# Side-chain swaps in a nanobody directed at a Serratia DUF3223 protein

The target is a DUF3223 domain-containing protein from Serratia.

Target sequence: MPYVINGTTYRTKADVTKQCQHILYSTAIGNPVMDDDYDFLISVFKNHDGWDDKIANGLNGITTGVAPEGTICFYLKTDAGLMDISFPHSIRCMKK

Starting nanobody, numbered sequentially: EVQLVESGGGLVQAGGSLRLSCVASGIILNLVPAAWYRQPPGNERDWVATIFRGDTFYADSVKGRFTVSRDNAKNTLYLQMNSLEPEDTATYYCWDQVNDIWGQGTLVTVSS

Predicted starting complex, target first:
């Protein structure tokens, strides 16, 4: 079964992963993710089993950054600061 | 085929300096997030530094002492290591995040 995200159909989880990677590597580190890319990532991240906890202090945007382990990754901007979030894990949590 | 080859490791006295190189083939290194990691003897691999799009980032333990840079013409990543301490003894690896490709490593030994 395909995955429908923000009105777009993706045949596999790998296709969703490729879109997340495209957004990640085309967004300058520390810059906000904007517009349709933001909406796409929110739709993916909402599948994360820790989503409610990660946005408990509000959600003000998505940026890119470098994790403590050295990888380039996405961050949620919250009123309590930046909150890490994994798109690979979020995708693993996706149903249908 | 993507390949990363590190060089420049060796024996150096504490307080000394060393520059490591990582030559890439099969990719344009400047277009990917690239990083240095190190593995001390008998320990896990630790992050050292990352460079992407001209931005550089460092682990706290090396800030102010190590500098990551690249030479686009040579498709080469560098790690300049100054004020070396015995705790910097490790095998140093470069890593291409996009392709998940590691080099073979180059050993740095810092004697007291």
């Amino acid at each position: 079964m395909p995955y429908v995200i923000n009105g777009t159909t993706y045949r596999t989880k790998a296709d969703v992963t490729k879109q997340c990677q495209h957004i990640l590597y085309s967004t300058a580190i520390g810059n906000p993710v904007m517009d349709d890319d933001y909406d796409f990532l929110i739709s993916v991240f909402k599948n994360h089993d820790g989503w409610d906890d990660k946005i408990a202090n509000g959600l003000n945007g998505i940026t890119t950054g470098v994790a403590p382990e050295g990888t380039i990754c996405f961050y949620l901007k919250t009123d309590a600061g930046l909150m890490d979030i994994s798109f690979p894990h979020s995708i693993r949590c996706m149903k249908k | 085929e993507v390949q990363l080859v590190e060089s420049g490791g060796g024996l150096v006295q504490a307080g000394g300096s060393l520059r490591l190189s990582c030559v890439a083939s099969g990719i344009i290194l400047n277009l990917v997030p690239a990083a240095w990691y190190r593995q001390p003897p008998g320990n896990e691999r630790d992050w050292v530094a990352t460079i992407f799009r001209g931005d550089t980032f460092y682990a706290d333990s090396v800030k102010g002492r190590f500098t990551v840079s690249r030479d686009n013409a040579k498709n080469t990543l560098y790690l300049q290591m100054n004020s070396l301490e015995p705790e910097d003894t490790a095998t140093y690896y470069c890593w291409d995040q996009v392709n998940d490709i590691w080099g073979q490593g180059t050993l740095v030994t810092v004697s007291s």

All structures and binding effects described here are computed, and none comes from an experiment.

1. The first round makes p.Pro33Gly in the nanobody's CDR1, where the proline rests against target Tyr25 and Ile72. Predicted affinity falls, and the starting sequence remains the working design. The variant has no reliable pose; in this setting, losing the ring may cost both packing and loop rigidity.

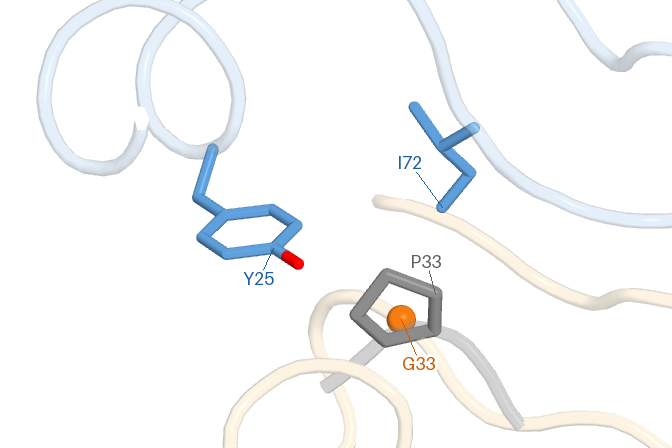
The p.Pro33Gly swap by Tyr25 and Ile72, with the old side chain gray, the new one orange and target residues blue. Each close-up shows one of several predicted models, with close polar atoms joined by dashes; some don't hold up in repeat predictions, and the text doesn't count them.

2. The same proline is swapped by p.Pro33Leu, alongside p.Asp55Gln at a CDR2 residue that grazes target Ile29. The pair scores far below the working design. Its placement is uncertain, and although leucine may crowd the site, neither swap is tested alone.

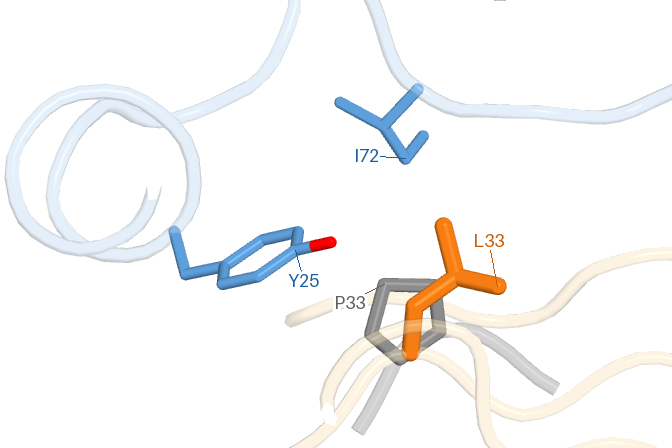
The p.Pro33Leu swap with target Tyr25 and Ile72.

3. In CDR2, p.Phe52Leu replaces an aromatic ring lying against target Tyr25 and Ile29. Predicted binding is sharply reduced, so phenylalanine stays. No dependable pose emerges, perhaps because the smaller leucine fills this spot poorly among its present neighbors.

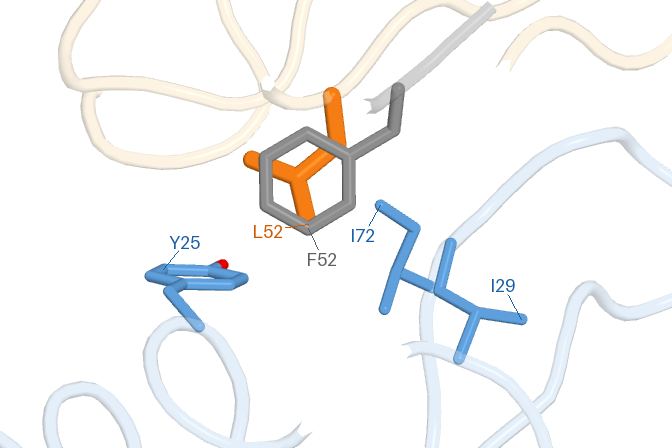
The p.Phe52Leu swap with target Tyr25, Ile29 and Ile72.

4. This round combines p.Phe52Asp, p.Phe57Ile and p.Val98Glu. The two phenylalanines cover target Tyr25, Ile29 and Val66, while Val98 in CDR3 also meets Tyr25. The calculation strongly disfavors the set, and the complex is ill defined. Burying carboxylates against largely nonpolar side chains is a plausible cost.

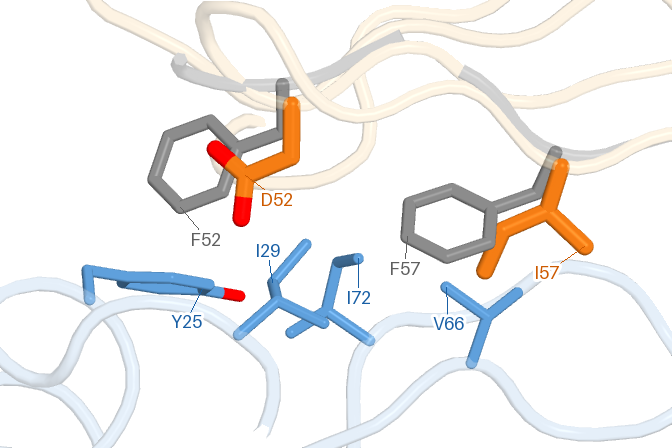
The p.Phe52Asp and p.Phe57Ile swaps, laid onto the earlier pose, with target Tyr25, Ile29, Val66 and Ile72.

5. Within CDR2, p.Arg53Glu alters a residue hydrogen-bonded to the backbone of target Tyr25, and p.Phe57Trp enlarges the ring on target Ile29 and Val66. Predicted affinity drops steeply, and both are discarded. With no trustworthy pose, charge reversal and added bulk remain equally possible causes.

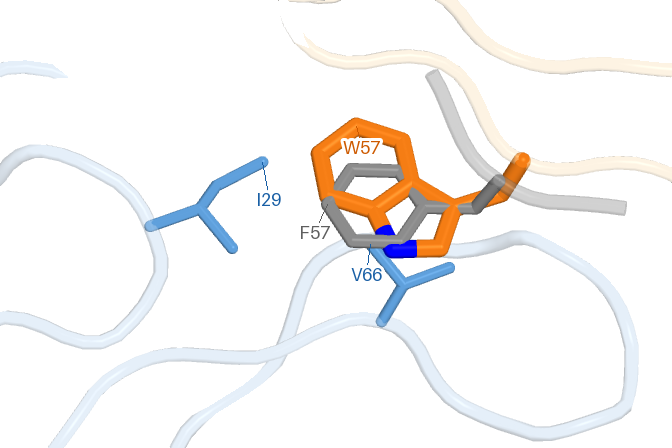
The p.Phe57Trp swap with target Ile29 and Val66.

6. Next, p.Phe57Val shrinks that same side chain on target Ile29 and Val66. Predicted binding is essentially unchanged, and the swap is not kept. Valine holds Val66, while nanobody Asp55 takes up Ile29 and both Thr50 and Phe52 reach target Ile72. Nanobody Gln97 loses its hydrogen bond to target Tyr25, so gains and losses may cancel.

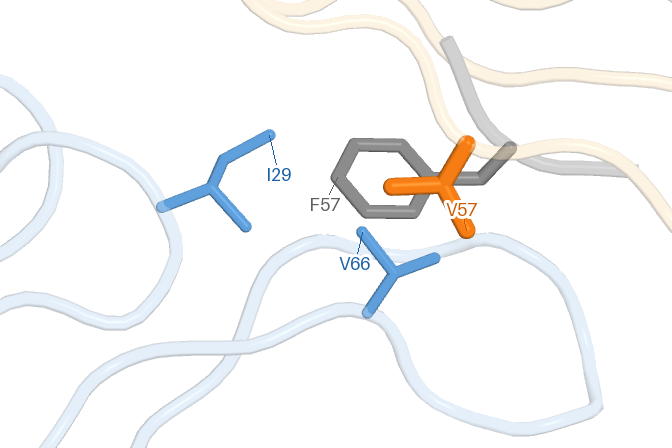
The p.Phe57Val swap with target Ile29 and Val66.

7. The swap p.Thr50Gln lengthens a CDR2 residue that hydrogen-bonds to the backbone of target Gly70. It scores far below the working design and cannot be placed reliably. A short side chain probably suits this close approach, where glutamine would overshoot.

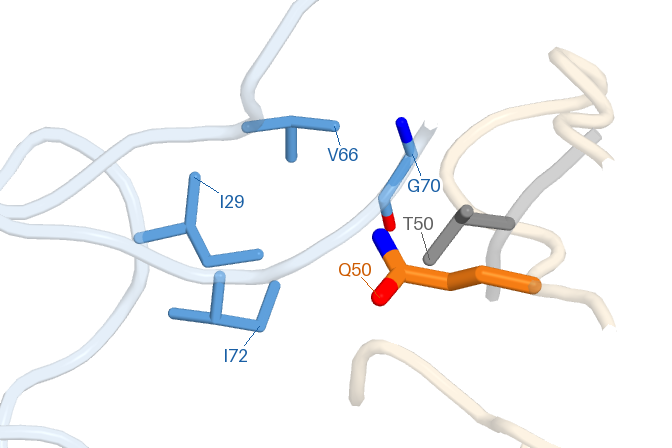
The p.Thr50Gln swap with target Ile29, Val66, Gly70 and Ile72.

8. Together, p.Pro33Ala and p.Phe52His alter two residues flanking target Tyr25, which also touch target Ile72 and Ile29, respectively. Predicted binding is reduced, and the pair is dropped. The pose is uncertain; a smaller side chain and a more polar ring may offer less hydrophobic contact.

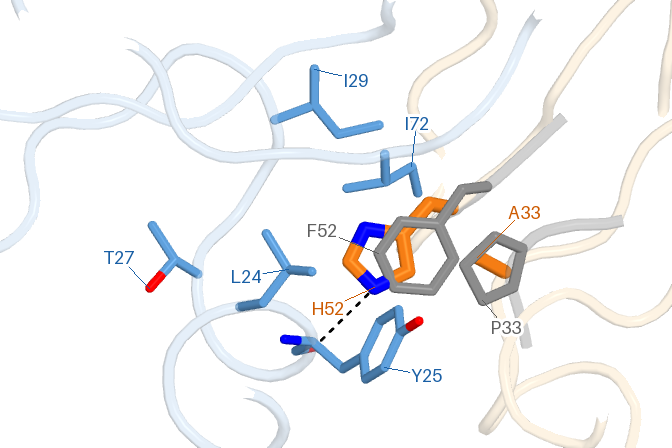
The p.Phe52His and p.Pro33Ala swaps with target Tyr25, Ile29 and Ile72.

9. In CDR3, p.Asn99Asp adds negative charge at a position with no consistent target contact. Predicted affinity rises, and this becomes the working design. Aspartate makes no lasting contact either, so the interface does not explain the gain.

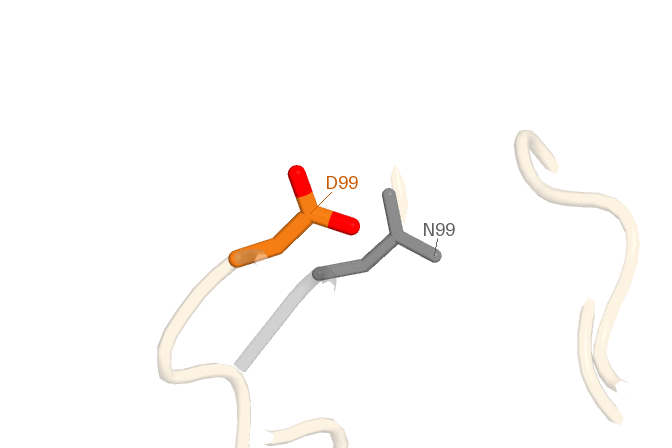
The p.Asn99Asp swap, with no target residue near enough to draw.

10. The round joins p.Phe52Met, p.Arg53Phe and p.Gln97Val. Phe52 now contacts target Tyr25, Ile29 and Ile72, and Arg53 only brushes Tyr25. Gln97 in CDR3 lies on target Thr71 and Ile72, hydrogen-bonding to Tyr25 and the Ile72 backbone. The trio is heavily disfavored by the calculation and yields no reliable pose. Valine's side chain cannot form hydrogen bonds, which may contribute.

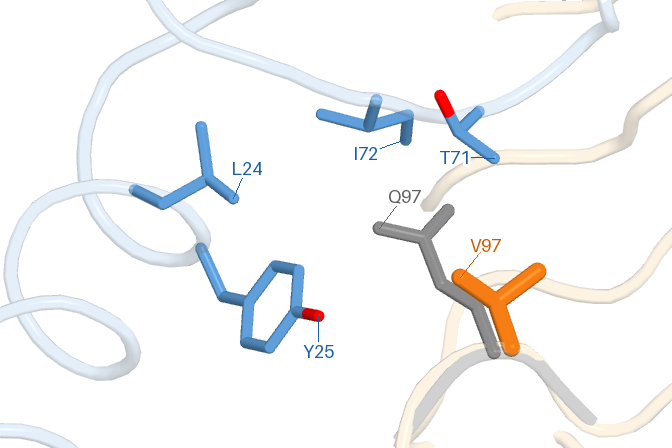
The p.Gln97Val swap, laid onto the earlier pose, with target Tyr25, Thr71 and Ile72.

11. Here p.Phe52Met accompanies p.Phe57Trp and p.Val98Leu, at residues that together cover target Tyr25, Ile29, Val66 and Ile72. Predicted affinity falls a long way, and none is retained. The binding mode is unresolved, but all three new residues are hydrophobic, suggesting that shape matters too.

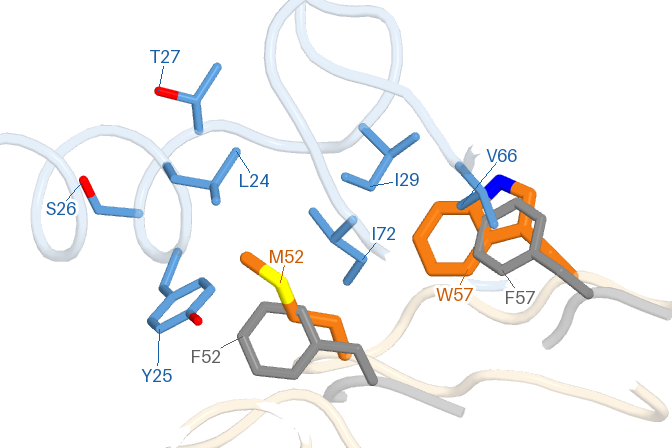
The p.Phe52Met and p.Phe57Trp swaps with target Tyr25, Ile29, Val66 and Ile72.

12. CDR2 receives p.Arg53Met, p.Asp55Asn and p.Phe57Tyr. The arginine and aspartate lightly touch target Tyr25 and Ile29, respectively, and the phenylalanine sits on Ile29 and Val66. The variant scores far below the working design, without a settled pose. Removing two charges or adding a hydroxyl at a nonpolar patch could be responsible.

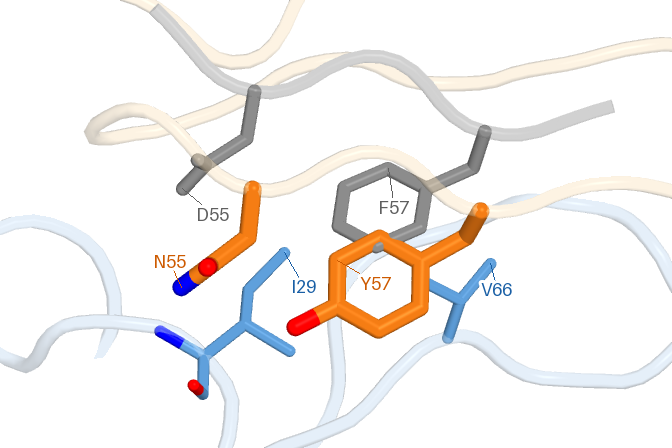
The p.Phe57Tyr and p.Asp55Asn swaps with target Ile29 and Val66.

13. The swaps are p.Val32Ile, p.Phe52Leu and p.Val98Met. Val32 in CDR1 has no regular target contact, Phe52 meets target Tyr25, Ile29 and Ile72, and Val98 leans on Tyr25. Predicted binding is improved, and all three are carried forward. Leu52 keeps Tyr25 and Ile72, Met98 stays on Tyr25, and Ile32 remains off the interface. Nanobody Thr50 gains Ile72, while Gln97 gives up its bond to Tyr25. Since p.Phe52Leu alone fared badly in round 3, its effect apparently depends on the surrounding sequence.

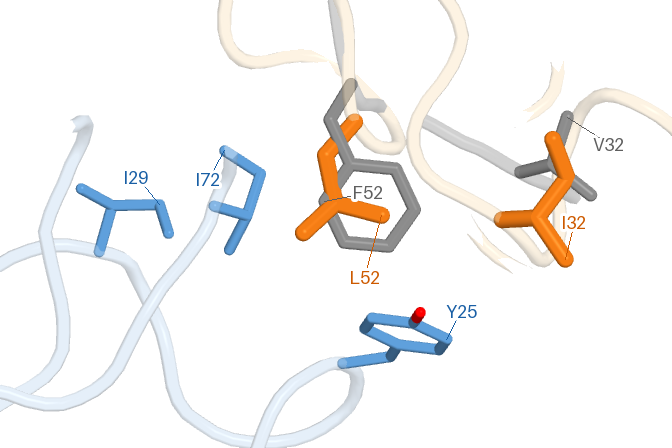
The p.Phe52Leu and p.Val32Ile swaps with target Tyr25, Ile29 and Ile72.

14. This round applies p.Pro33Ala, p.Phe57Leu and p.Gln97Arg. The proline touches target Tyr25 and Ile72, the phenylalanine Ile29 and Val66, and the glutamine Thr71 and Ile72, with a hydrogen bond to the latter's backbone. Predicted binding is greatly reduced, and the set is rejected. No firm pose results; long, charged arginine may be unable to reproduce glutamine's fit.

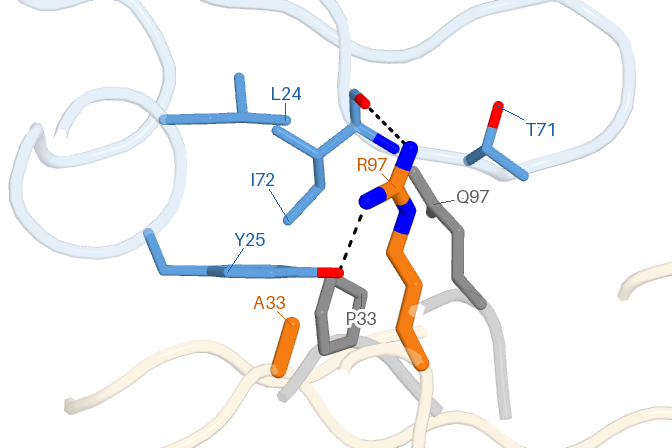
The p.Gln97Arg and p.Pro33Ala swaps with target Tyr25, Thr71 and Ile72.

15. Now p.Pro33Gly and p.Phe57Val are combined with p.Ala34Val. Pro33 rests on target Tyr25 and Ile72, Phe57 on Ile29 and Val66, and Ala34 has no stable contact. The calculation favors the combination, which becomes the working design. Gly33 only skims its partners, Val57 keeps both of its own, Val34 has none, and nanobody Thr50 gains target Val66. Smaller side chains may let the surfaces settle closer, although neither p.Pro33Gly nor p.Phe57Val helped alone in the starting sequence.

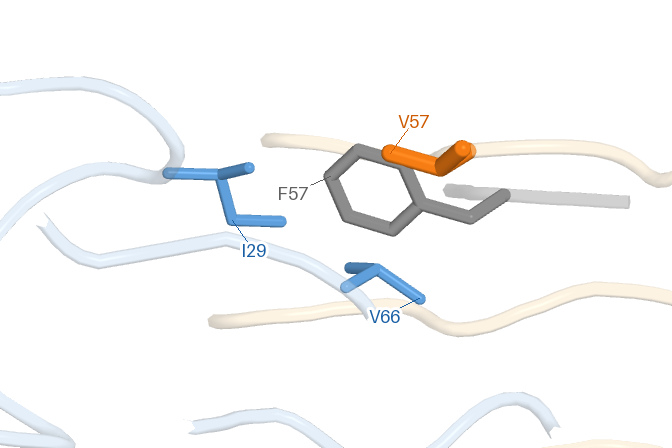
The p.Phe57Val swap with target Ile29 and Val66.

16. With p.Gly33Arg and p.Leu52Ile, the round changes the glycine skimming target Tyr25 and Ile72 and the leucine that now contacts both, plus Ile29. Predicted affinity falls markedly, and neither is kept. The placement is unreliable; arginine may lack room, or isoleucine's branching may spoil the fit.

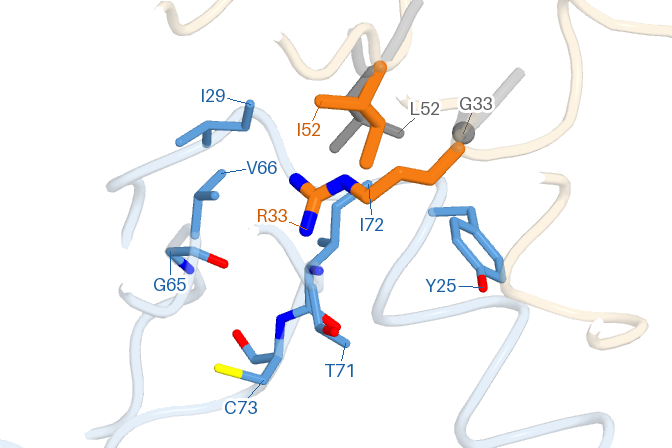
The p.Leu52Ile and p.Gly33Arg swaps, laid onto the earlier pose, with target Tyr25, Ile29 and Ile72.

17. Starting residues return through p.Leu52Phe, p.Val57Phe and p.Met98Val. Leu52 and Val57 span target Tyr25, Ile29, Val66 and Ile72, while Met98 lies on Tyr25 and hydrogen-bonds to it through its own backbone. The result scores far below the working design. The restored residues touch the same partners, but that bond disappears, and nanobody Thr50 loses Val66, Ile72 and its bond to the target Gly70 backbone. The larger rings may hold Thr50 away from the surface.

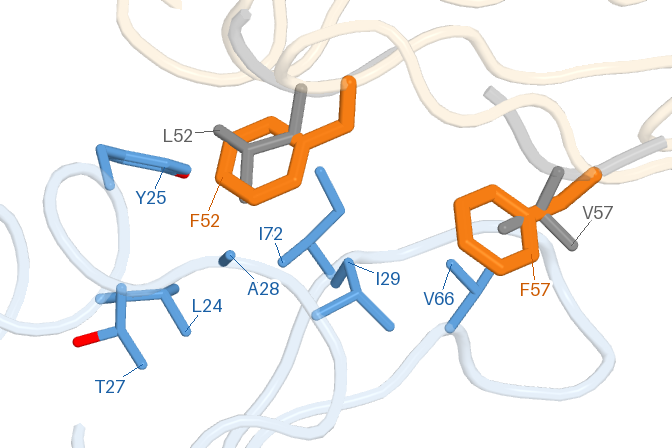
The p.Leu52Phe and p.Val57Phe swaps with target Tyr25, Ile29, Val66 and Ile72.

18. In CDR2, p.Gly54Glu and p.Thr56Ile alter residues without persistent target contacts. The variant scores above the working design and replaces it. Neither new side chain engages the target steadily, so contacts leave the gain unexplained.

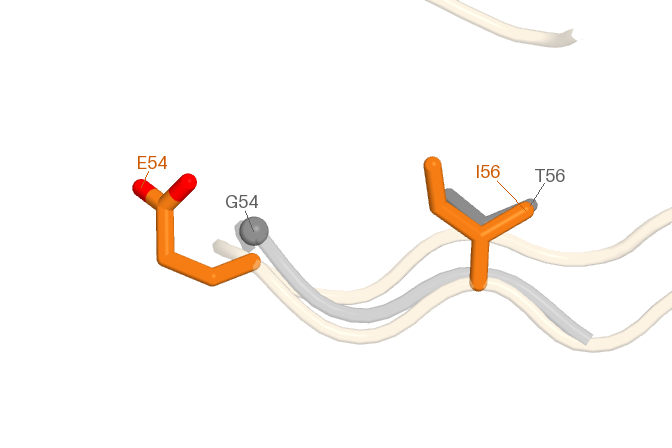
The p.Gly54Glu and p.Thr56Ile swaps, with no target residue near enough to draw.

19. The swap p.Gly33Tyr puts an aromatic ring where glycine just reaches target Tyr25 and Ile72. It is strongly disfavored by the calculation, and glycine stays. No convincing pose is found, consistent with too little space for a large side chain.

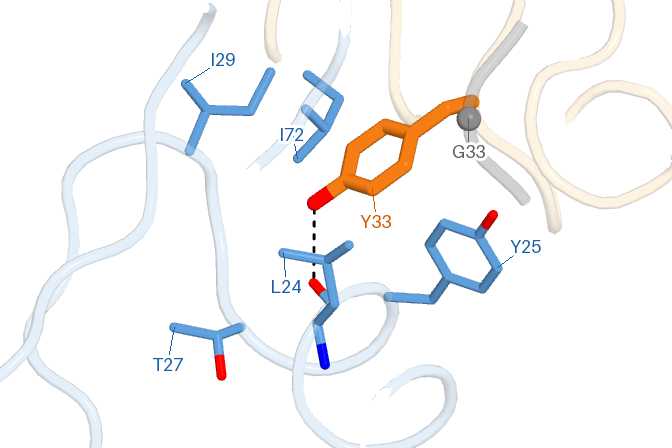
The p.Gly33Tyr swap with target Tyr25, Ile29 and Ile72.

The best design is that of round 18, which scores far above the start and has a confidently predicted interface. It carries p.Val32Ile, p.Pro33Gly, p.Ala34Val, p.Phe52Leu, p.Gly54Glu, p.Thr56Ile, p.Phe57Val, p.Val98Met and p.Asn99Asp.

Final sequence: EVQLVESGGGLVQAGGSLRLSCVASGIILNLIGVAWYRQPPGNERDWVATILREDIVYADSVKGRFTVSRDNAKNTLYLQMNSLEPEDTATYYCWDQMDDIWGQGTLVTVSS

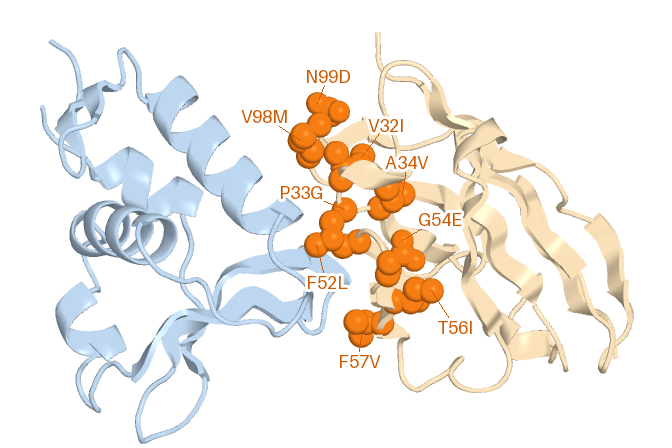
The final complex, with the target pale blue, the nanobody pale orange and side chains that differ from the start as orange spheres.

The predictions favor compact or flexible hydrophobic side chains over the target's Tyr25, Ile29, Val66 and Ile72. Nanobody Leu52, Val57 and Met98 supply these, with Gly33 alongside, though their benefit appears only in combinations. Framework Trp47, never varied, covers target Val66, Glu69 and Gly70.

The modelled interface also relies on polar groups that reach the target backbone: nanobody Thr50 to Gly70, Gln97 to Ile72, Arg53 to Tyr25, Asp55 to Ile29 and framework Tyr37 to Glu69. Of these, only Thr50 is tested alone, and the calculation prefers it to the longer glutamine. Asp99, and Glu54 with Ile56, are favored without steady contacts.

The predictions argue against large side chains at nanobody position 33 and a longer one at 50. Less firmly, because the swaps come in groups, they disfavor tryptophan or tyrosine at 57, charged or polar residues at 52, an acid at 98, and replacing Arg53, Asp55 or Gln97.